# Design review: a minibinder against Bacillus subtilis YyaT

Target, the uncharacterized protein YyaT: MNIKRITTEADLHEALKIRRGVFIEEQHVSEADEFDEFDTLQEQCQHILVYHENQPVGTGRARIVGHTAKLERICILKPYRKYGLGKIIVSGLEEIMKEKGLTSYKLHGQTQAAGFYQKLGYQISSQEFMEDGIPHVLMTKEISRNIT

Starting binder, 94 residues: MSLEEELKRVFLEVLRESEENVKRMREILEKFEREDISPSHAYHLVLEYLEKTDPEAYRKVEEVLEKMRARGRGKYAIMEAMLRIYKEFAGENQ

This is the structural model for those sequences.
Amino acid sequence: MNIKRITTEADLHEALKIRRGVFIEEQHVSEADEFDEFDTLQEQCQHILVYHENQPVGTGRARIVGHTAKLERICILKPYRKYGLGKIIVSGLEEIMKEKGLTSYKLHGQTQAAGFYQKLGYQISSQEFMEDGIPHVLMTKEISRNIT
Amino acid sequence: MSLEEELKRVFLEVLRESEENVKRMREILEKFEREDISPSHAYHLVLEYLEKTDPEAYRKVEEVLEKMRARGRGKYAIMEAMLRIYKEFAGENQ
């Protein structure tokens, strides 16, 4: 299994195709809400692909918001959700943002996935809110600098 | 008149109507700006408040927002526009 930091428009296009399959086709998010101006290769917008048997099957995005890394658009094509790739995506985005000096992380997770993020060190930091009929929570994490 | 100008007109009417409107919109829009709530959540909270407190304002605002969405504007872009309008209003009333 391989992970790749996206640095080309072709790879970004592959990530957008995966997001279309999951968020638009499977989850019925509107195209106008799924794709936005942060789907770019500018430094504040970081994207990754994850591969299974040389096929791009998952993706995620991280943005810098103030002093916090916002993780978003994390998804895996349905047949490939059994291989532990979600952890690889989250960890990969965190590594990229740690290299940029960020120690604070946040995401809006579906409540049913909160346990997954909690195992990765995230904490629930809000009451539930509904988004397109699905309950969500704000989740946050602080990563200590290794200054010792 | 562009849809953004229409949005500005109807949203300024909301902000000028009462201090309670200003306080609630500030709460929602500041959370949106910090990204403590999603664009969809912020969008819902604005409309929910207006529907409860001023059904006529709700109708005017909701009509403009639906036209913007029909032309492909996502909820993030709409909430960004509302945030800009709020900041102009707040700067005028300091």

The site on YyaT combined basic strand residues (R63, K70, K106), a nonpolar patch around F129 and M130, and acidic groups including D33, E37 and E131. In the starting binder, the loop between helices 2 and 3 lay against the strands. Its E35 formed salt bridges with target R63 and K70, its D36 paired with target K106, and its S38 hydrogen-bonded to target E131. On helix 3, binder S40 and H41 rested against target E131 and F129, respectively. From helices 4 and 5, binder R69 and K75 met target D33, while binder Y76 leaned on target F38.

All structures and outcomes here were computed, by predicting each complex and scoring its interface, and none was confirmed by experiment. Each mutant was made from and compared with the best design so far, called the template.

## The helices and the interface loop

M68F was disfavored by the calculation and was dropped. Neither methionine nor phenylalanine at this helix 4 position kept up a contact with the target. Elsewhere, binder K75 gained a salt bridge to target D33 and binder E35 settled against target K70, but binder S38 lost its hydrogen bond to target E131. The bulkier ring may have acted indirectly, by altering how the binder's helices packed.

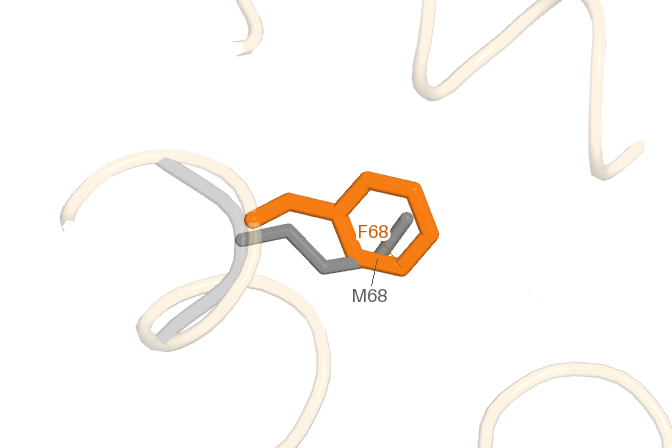
Binder M68F, with the old side chain in gray and the new in orange; target residues, blue in the close-ups, are too distant to appear here. Only one of the repeated predictions is pictured each time, with dashes for its possible hydrogen bonds; the text follows the consensus of the predictions, so the two can differ.

D36I/V46T/Y76R scored about level with the template, which was retained. In the loop, I36 gave up the salt bridge to target K106 and made a backbone hydrogen bond to target H108, while binder E35 lost its own bond to that histidine. Position 46 on helix 3 stayed out of contact. On helix 5, R76 still lay against target F38 but brought positive charge near target R63 and K70. Binder H44 and L45 gained packing on target F129, so gains and losses may have cancelled.

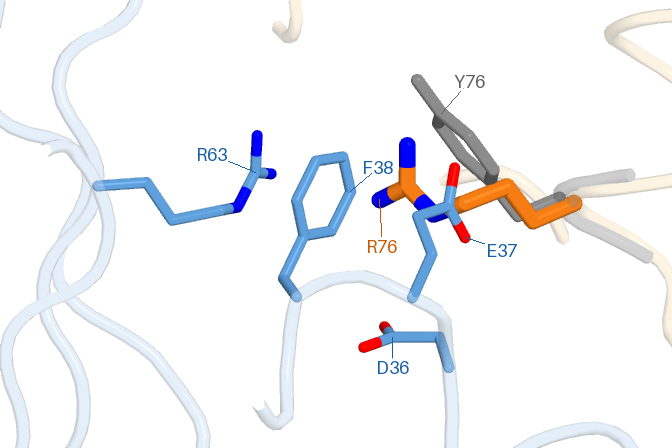
Binder Y76R with target D36, E37, F38 and R63.

D36E/H41E was inferior by the score and was set aside. Binder D36 had paired with target K106 and binder H41 had touched target F129, but the mutant could not be placed reliably on the target. A longer acid in the loop or a new charge beside the aromatic ring could each have been responsible.

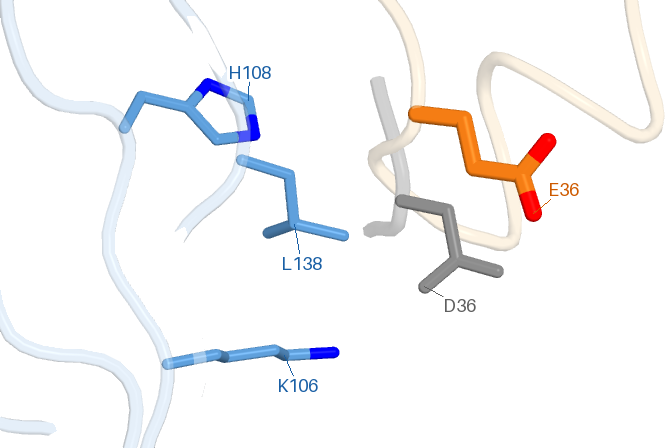
Binder D36E with target K106, H108 and L138.

S40E/G74T was predicted to weaken binding. On helix 3, serine had fitted against target E131, whereas glutamate only grazed target M130, E131 and D132, plausibly repelled by the acids. In the loop before helix 5, threonine lost the light contact that G74 had made with target A32 and D33. Target D33 also lost its salt bridge to binder R69 and its backbone hydrogen bond with binder K75, and binder S38 switched from target E131 to the backbone of target M130. Neither substitution could be blamed alone, and neither was kept.

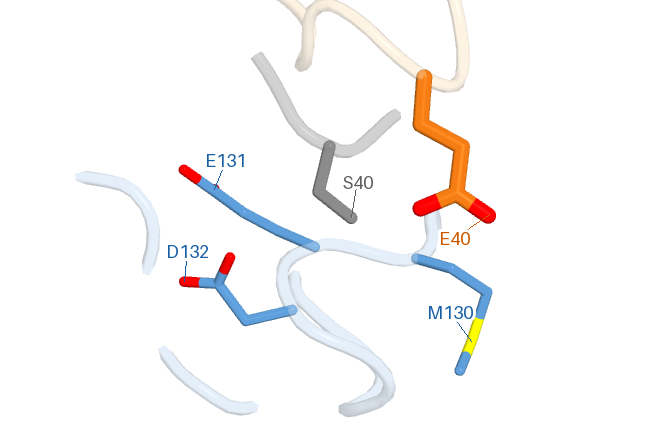
Binder S40E with target M130, E131 and D132.

## Around the target's F129 and basic strands

H41G/E56R/E80R was far superior by the score and became the template. On helix 3, the histidine that had rested on target F129 gave way to a glycine that only brushed target F129 and M130, and binder I37 now packed against the phenylalanine. Removing the imidazole may have made room for a better hydrophobic fit. Positions 56 on helix 4 and 80 on helix 5 had no lasting target contact before or after, although reversing their charges could have suited the target's acidic surfaces at longer range. No mutant separated these contributions.

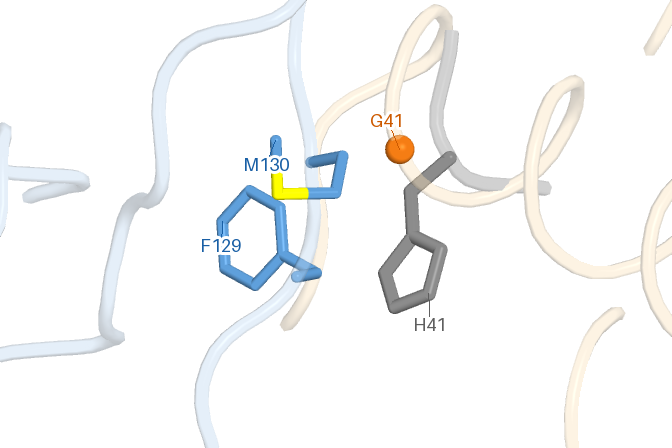
Binder H41G with target F129 and M130.

The calculation disfavored E35G/H44R, leaving the template as it was. Glycine preserved the loop's backbone hydrogen bond to target H108 but surrendered the salt bridges to target R63 and K70 and the contact with target V65. On helix 3, R44 hydrogen-bonded to the backbone of target M130, which histidine had scarcely reached. Despite some new contacts elsewhere, binder I37 came away from target F129 and binder S40 from target E131. A reasonable inference was that the glutamate had helped seat the whole loop.

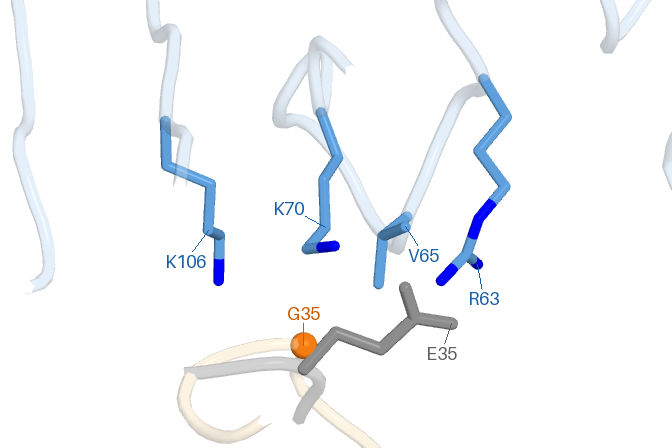
Binder E35G with target R63, V65, K70 and K106.

H44K left the score essentially unchanged and was not adopted. Lysine lay more fully against target M130 than histidine had, and binder S38 picked up contact with target F129. Extra packing at this edge of the site apparently counted for little.

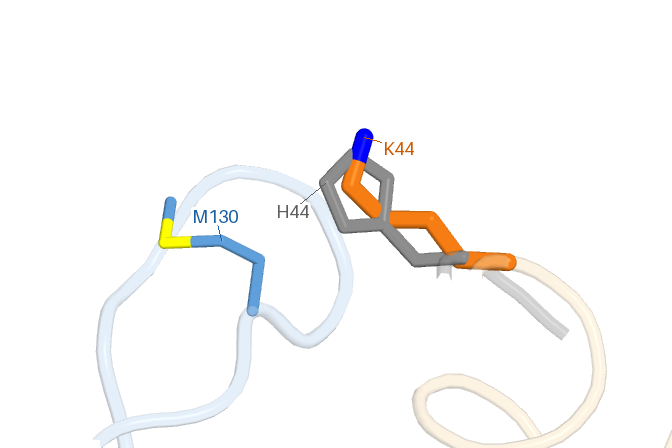
Binder H44K with target M130.

I37S/S38Y was predicted to weaken binding greatly and was discarded. In the template, these loop residues had supplied the packing on target F129 and the hydrogen bond to target E131. The mutant had no dependable binding geometry, so its contacts could not be interpreted. Loss of the hydrophobic side chain, crowding by the tyrosine, or both may have unseated the loop.

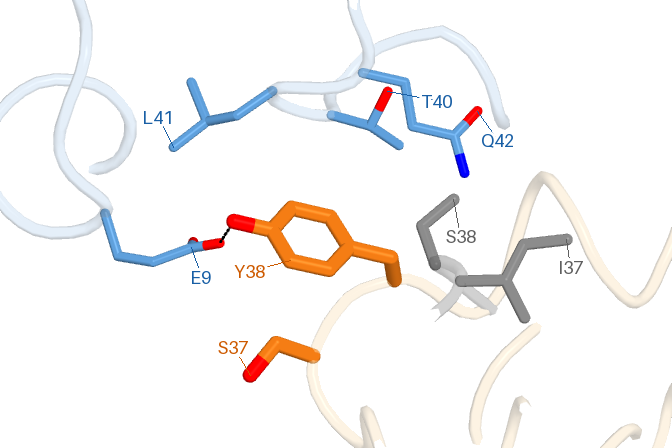
Binder I37S/S38Y, with the old binder laid onto the new pose and target E9, T40, L41 and Q42 drawn.

R34D/E35Y/R69Y was probably inferior by the score, and the template stood. At the end of helix 2, D34 kept the backbone hydrogen bond to target K106. Binder Y35 lay against target K70, K106 and H108 and added hydrogen bonds to target E72 and the backbone of target L71, but the salt bridges of E35 were gone. On helix 4, Y69 replaced the salt bridge to target D33 with packing there and hydrogen bonds to target S30 and D33. These neutral contacts may not have repaid the lost charge pairs.

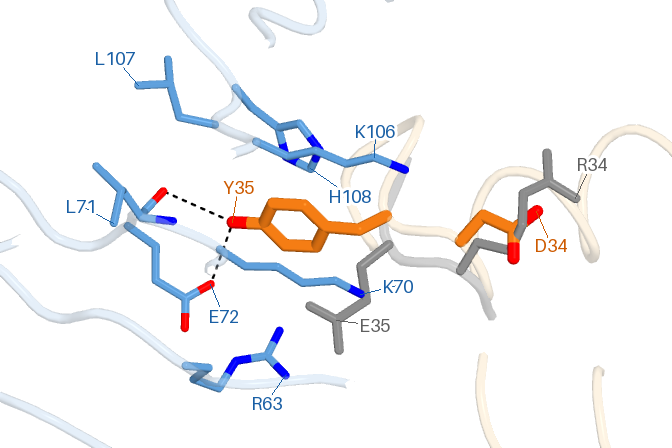
Binder R34D/E35Y with target R63, K70, L71, E72, K106, L107 and H108.

I37L/Y76F was disfavored by the calculation and was not kept. Binder L37 still met target F129, and binder F76 still met target F38. Contacts even appeared elsewhere, including a hydrogen bond from binder S40 to the backbone of target D132. The contacts did not explain the decline, and the altered branching at 37 could not be separated from the missing hydroxyl at 76.

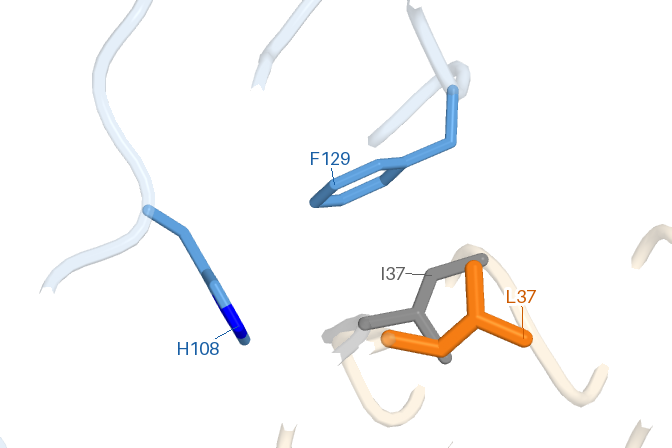
Binder I37L with target H108 and F129.

## Helix 2, the adjoining loop and helix 5

R34E/M68F proved inferior by the score, so the template stayed. Binder E34 retained the backbone hydrogen bond to target K106, F68 again had no persistent target contact, and binder K75 gained a salt bridge to target D33. Since M68F alone had been disfavored in the starting binder, it was the likelier cause.

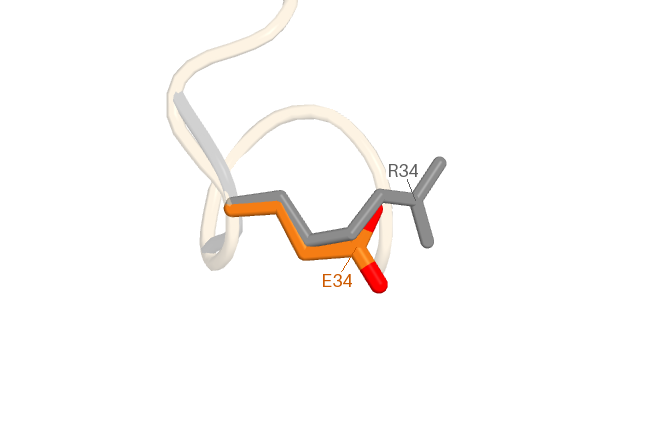
Binder R34E, with no target residue near enough to be drawn.

R34V made no appreciable difference to the score and was not carried forward. Valine formed the same backbone hydrogen bond to target K106 as arginine, aspartate and glutamate had. This suggested that position 34 engaged the target mainly through its main chain.

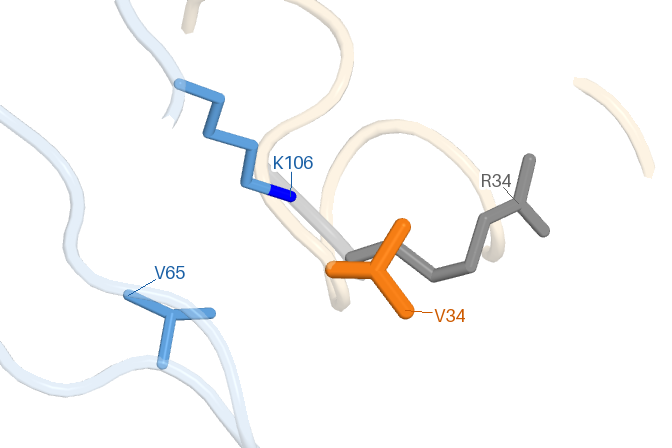
Binder R34V with target V65 and K106.

Y76R, this time alone, was slightly favored by the calculation and entered the template. Arginine maintained the packing on target F38, although it put a like charge near target R63. Binder R80, a turn along helix 5, now formed a salt bridge with target E37, which may have narrowly outweighed that repulsion. This pairing had been unavailable in the earlier mutant containing Y76R, where position 80 was still glutamate.

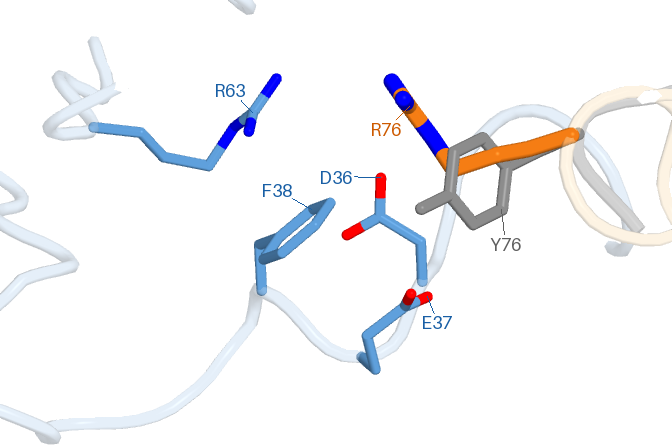
Binder Y76R beside target D36, E37, F38 and R63.

With R24K, the score stayed about where it was, and so did the template. Neither side chain engaged the target from this part of helix 2. Binder S38 traded its hydrogen bond to target E131 for packing, and binder K75 lost a salt bridge to target D132. In return, binder S40 touched target D132 and binder G41 made a main-chain hydrogen bond with target M130, shifts that seemed to balance out.

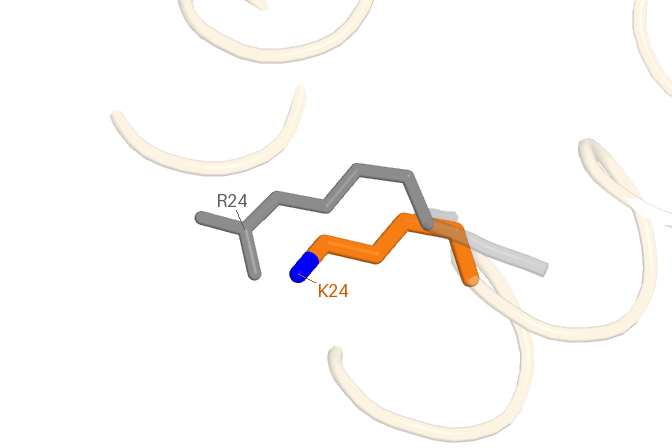
Binder R24K, with no target residue within drawing distance.

D36H/R80L was neutral in the calculation and was not adopted. In the loop, histidine kept the contact that D36 by then made with target L138 but lost the salt bridge to target K106. Binder L80 let go of target E37, and binder R76 took over that salt bridge, leaving the vicinity of target R63. This handover may have offset the losses, and it suggested that either arginine could serve the acid.

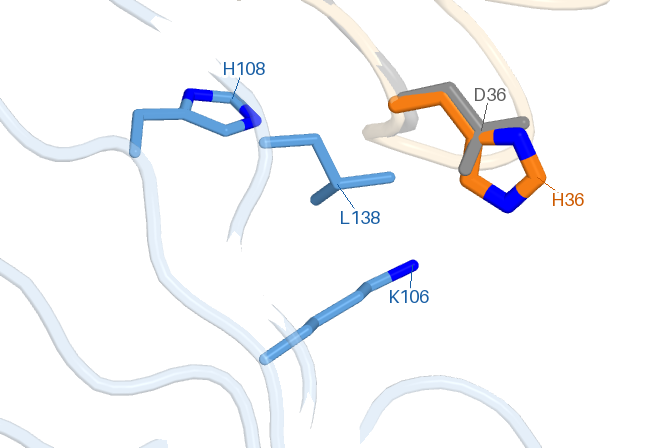
Binder D36H with target K106, H108 and L138.

E35M/S38M/S40Y was strongly disfavored by the calculation and was rejected. It removed the carboxylate that had paired with target R63 and K70, along with both serines that had met target E131. No trustworthy placement of the binder emerged. Larger, less polar side chains presumably suited this charged surface poorly, though their separate effects were unknown.

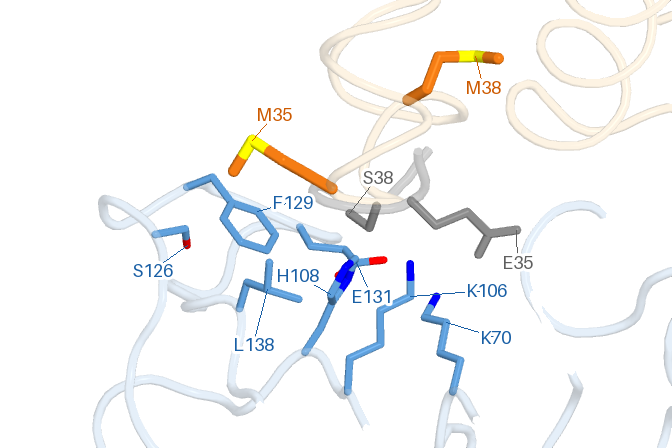
Binder E35M/S38M with target K70, K106, H108, S126, F129, E131 and L138.

R34E/K75Y was predicted to strengthen binding and became the template. Binder E34 kept the backbone hydrogen bond to target K106. On helix 5, Y75 preserved the packing and backbone hydrogen bond with target D33 while giving up lysine's salt bridge to target D132, and binder R76 left target F38. The contacts alone therefore did not account for the gain. An acid at 34 may have suited the basic strands, or the ring may have fitted better over target D33. R34E had also appeared in a disfavored mutant, and neither substitution was tested alone.

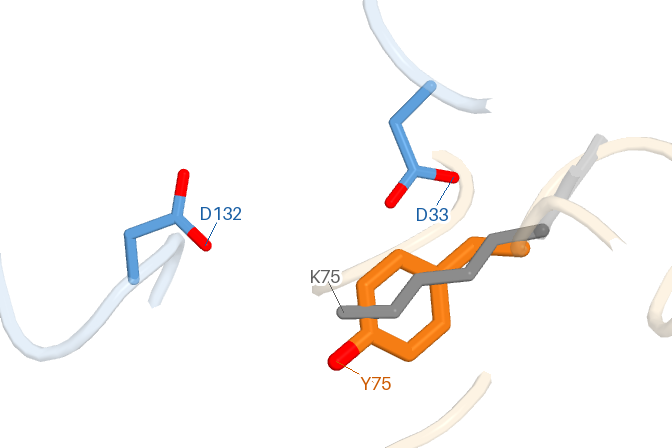
Binder K75Y with target D33 and D132.

## The whole interface

The best design carried R34E/H41G/E56R/K75Y/Y76R/E80R. It was far superior to the starting binder by the score, and its interface was predicted with moderate confidence.

Final binder: MSLEEELKRVFLEVLRESEENVKRMREILEKFEEEDISPSGAYHLVLEYLEKTDPRAYRKVEEVLEKMRARGRGYRAIMRAMLRIYKEFAGENQ

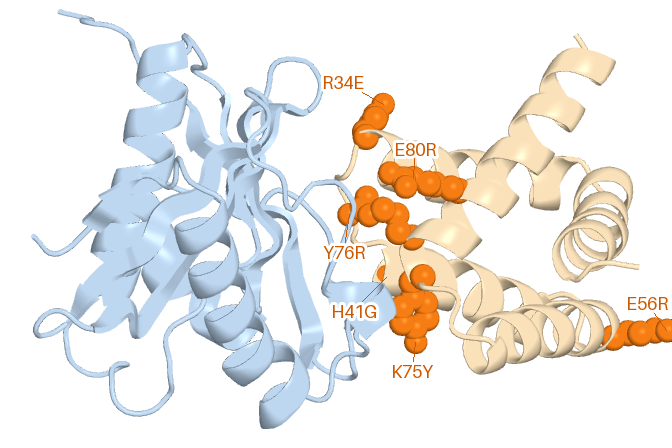
The final complex, with the target in pale blue, the binder in pale orange and the side chains that differ from the start as orange spheres.

The predictions favored an interface built on binder residues 35 to 40, all of which kept their starting identities. They favored glutamate at 35 facing target R63 and K70, isoleucine at 37 on target F129, and small polar side chains at 38 and 40 beside target E131. Aspartate at 36 complemented target K106, although two mutants replaced it without net cost. Glycine at 41, together with arginines at 56 and 80, gave the largest predicted gain.

On helices 4 and 5, the favored arrangement set binder R69 and Y75 against target D33 and offered an arginine, from 80 or 76, to target E37. Position 34 kept its backbone bond with every side chain tried, and glutamate there was favored in company with Y75. The predictions argued against combinations that stripped the charge from 35, put bulk at 38, or placed acids at 40 or 41. They also disfavored phenylalanine at 68 and the conservative I37L/Y76F pair, so neither distance from the target nor a longer set of contacts made a substitution safe.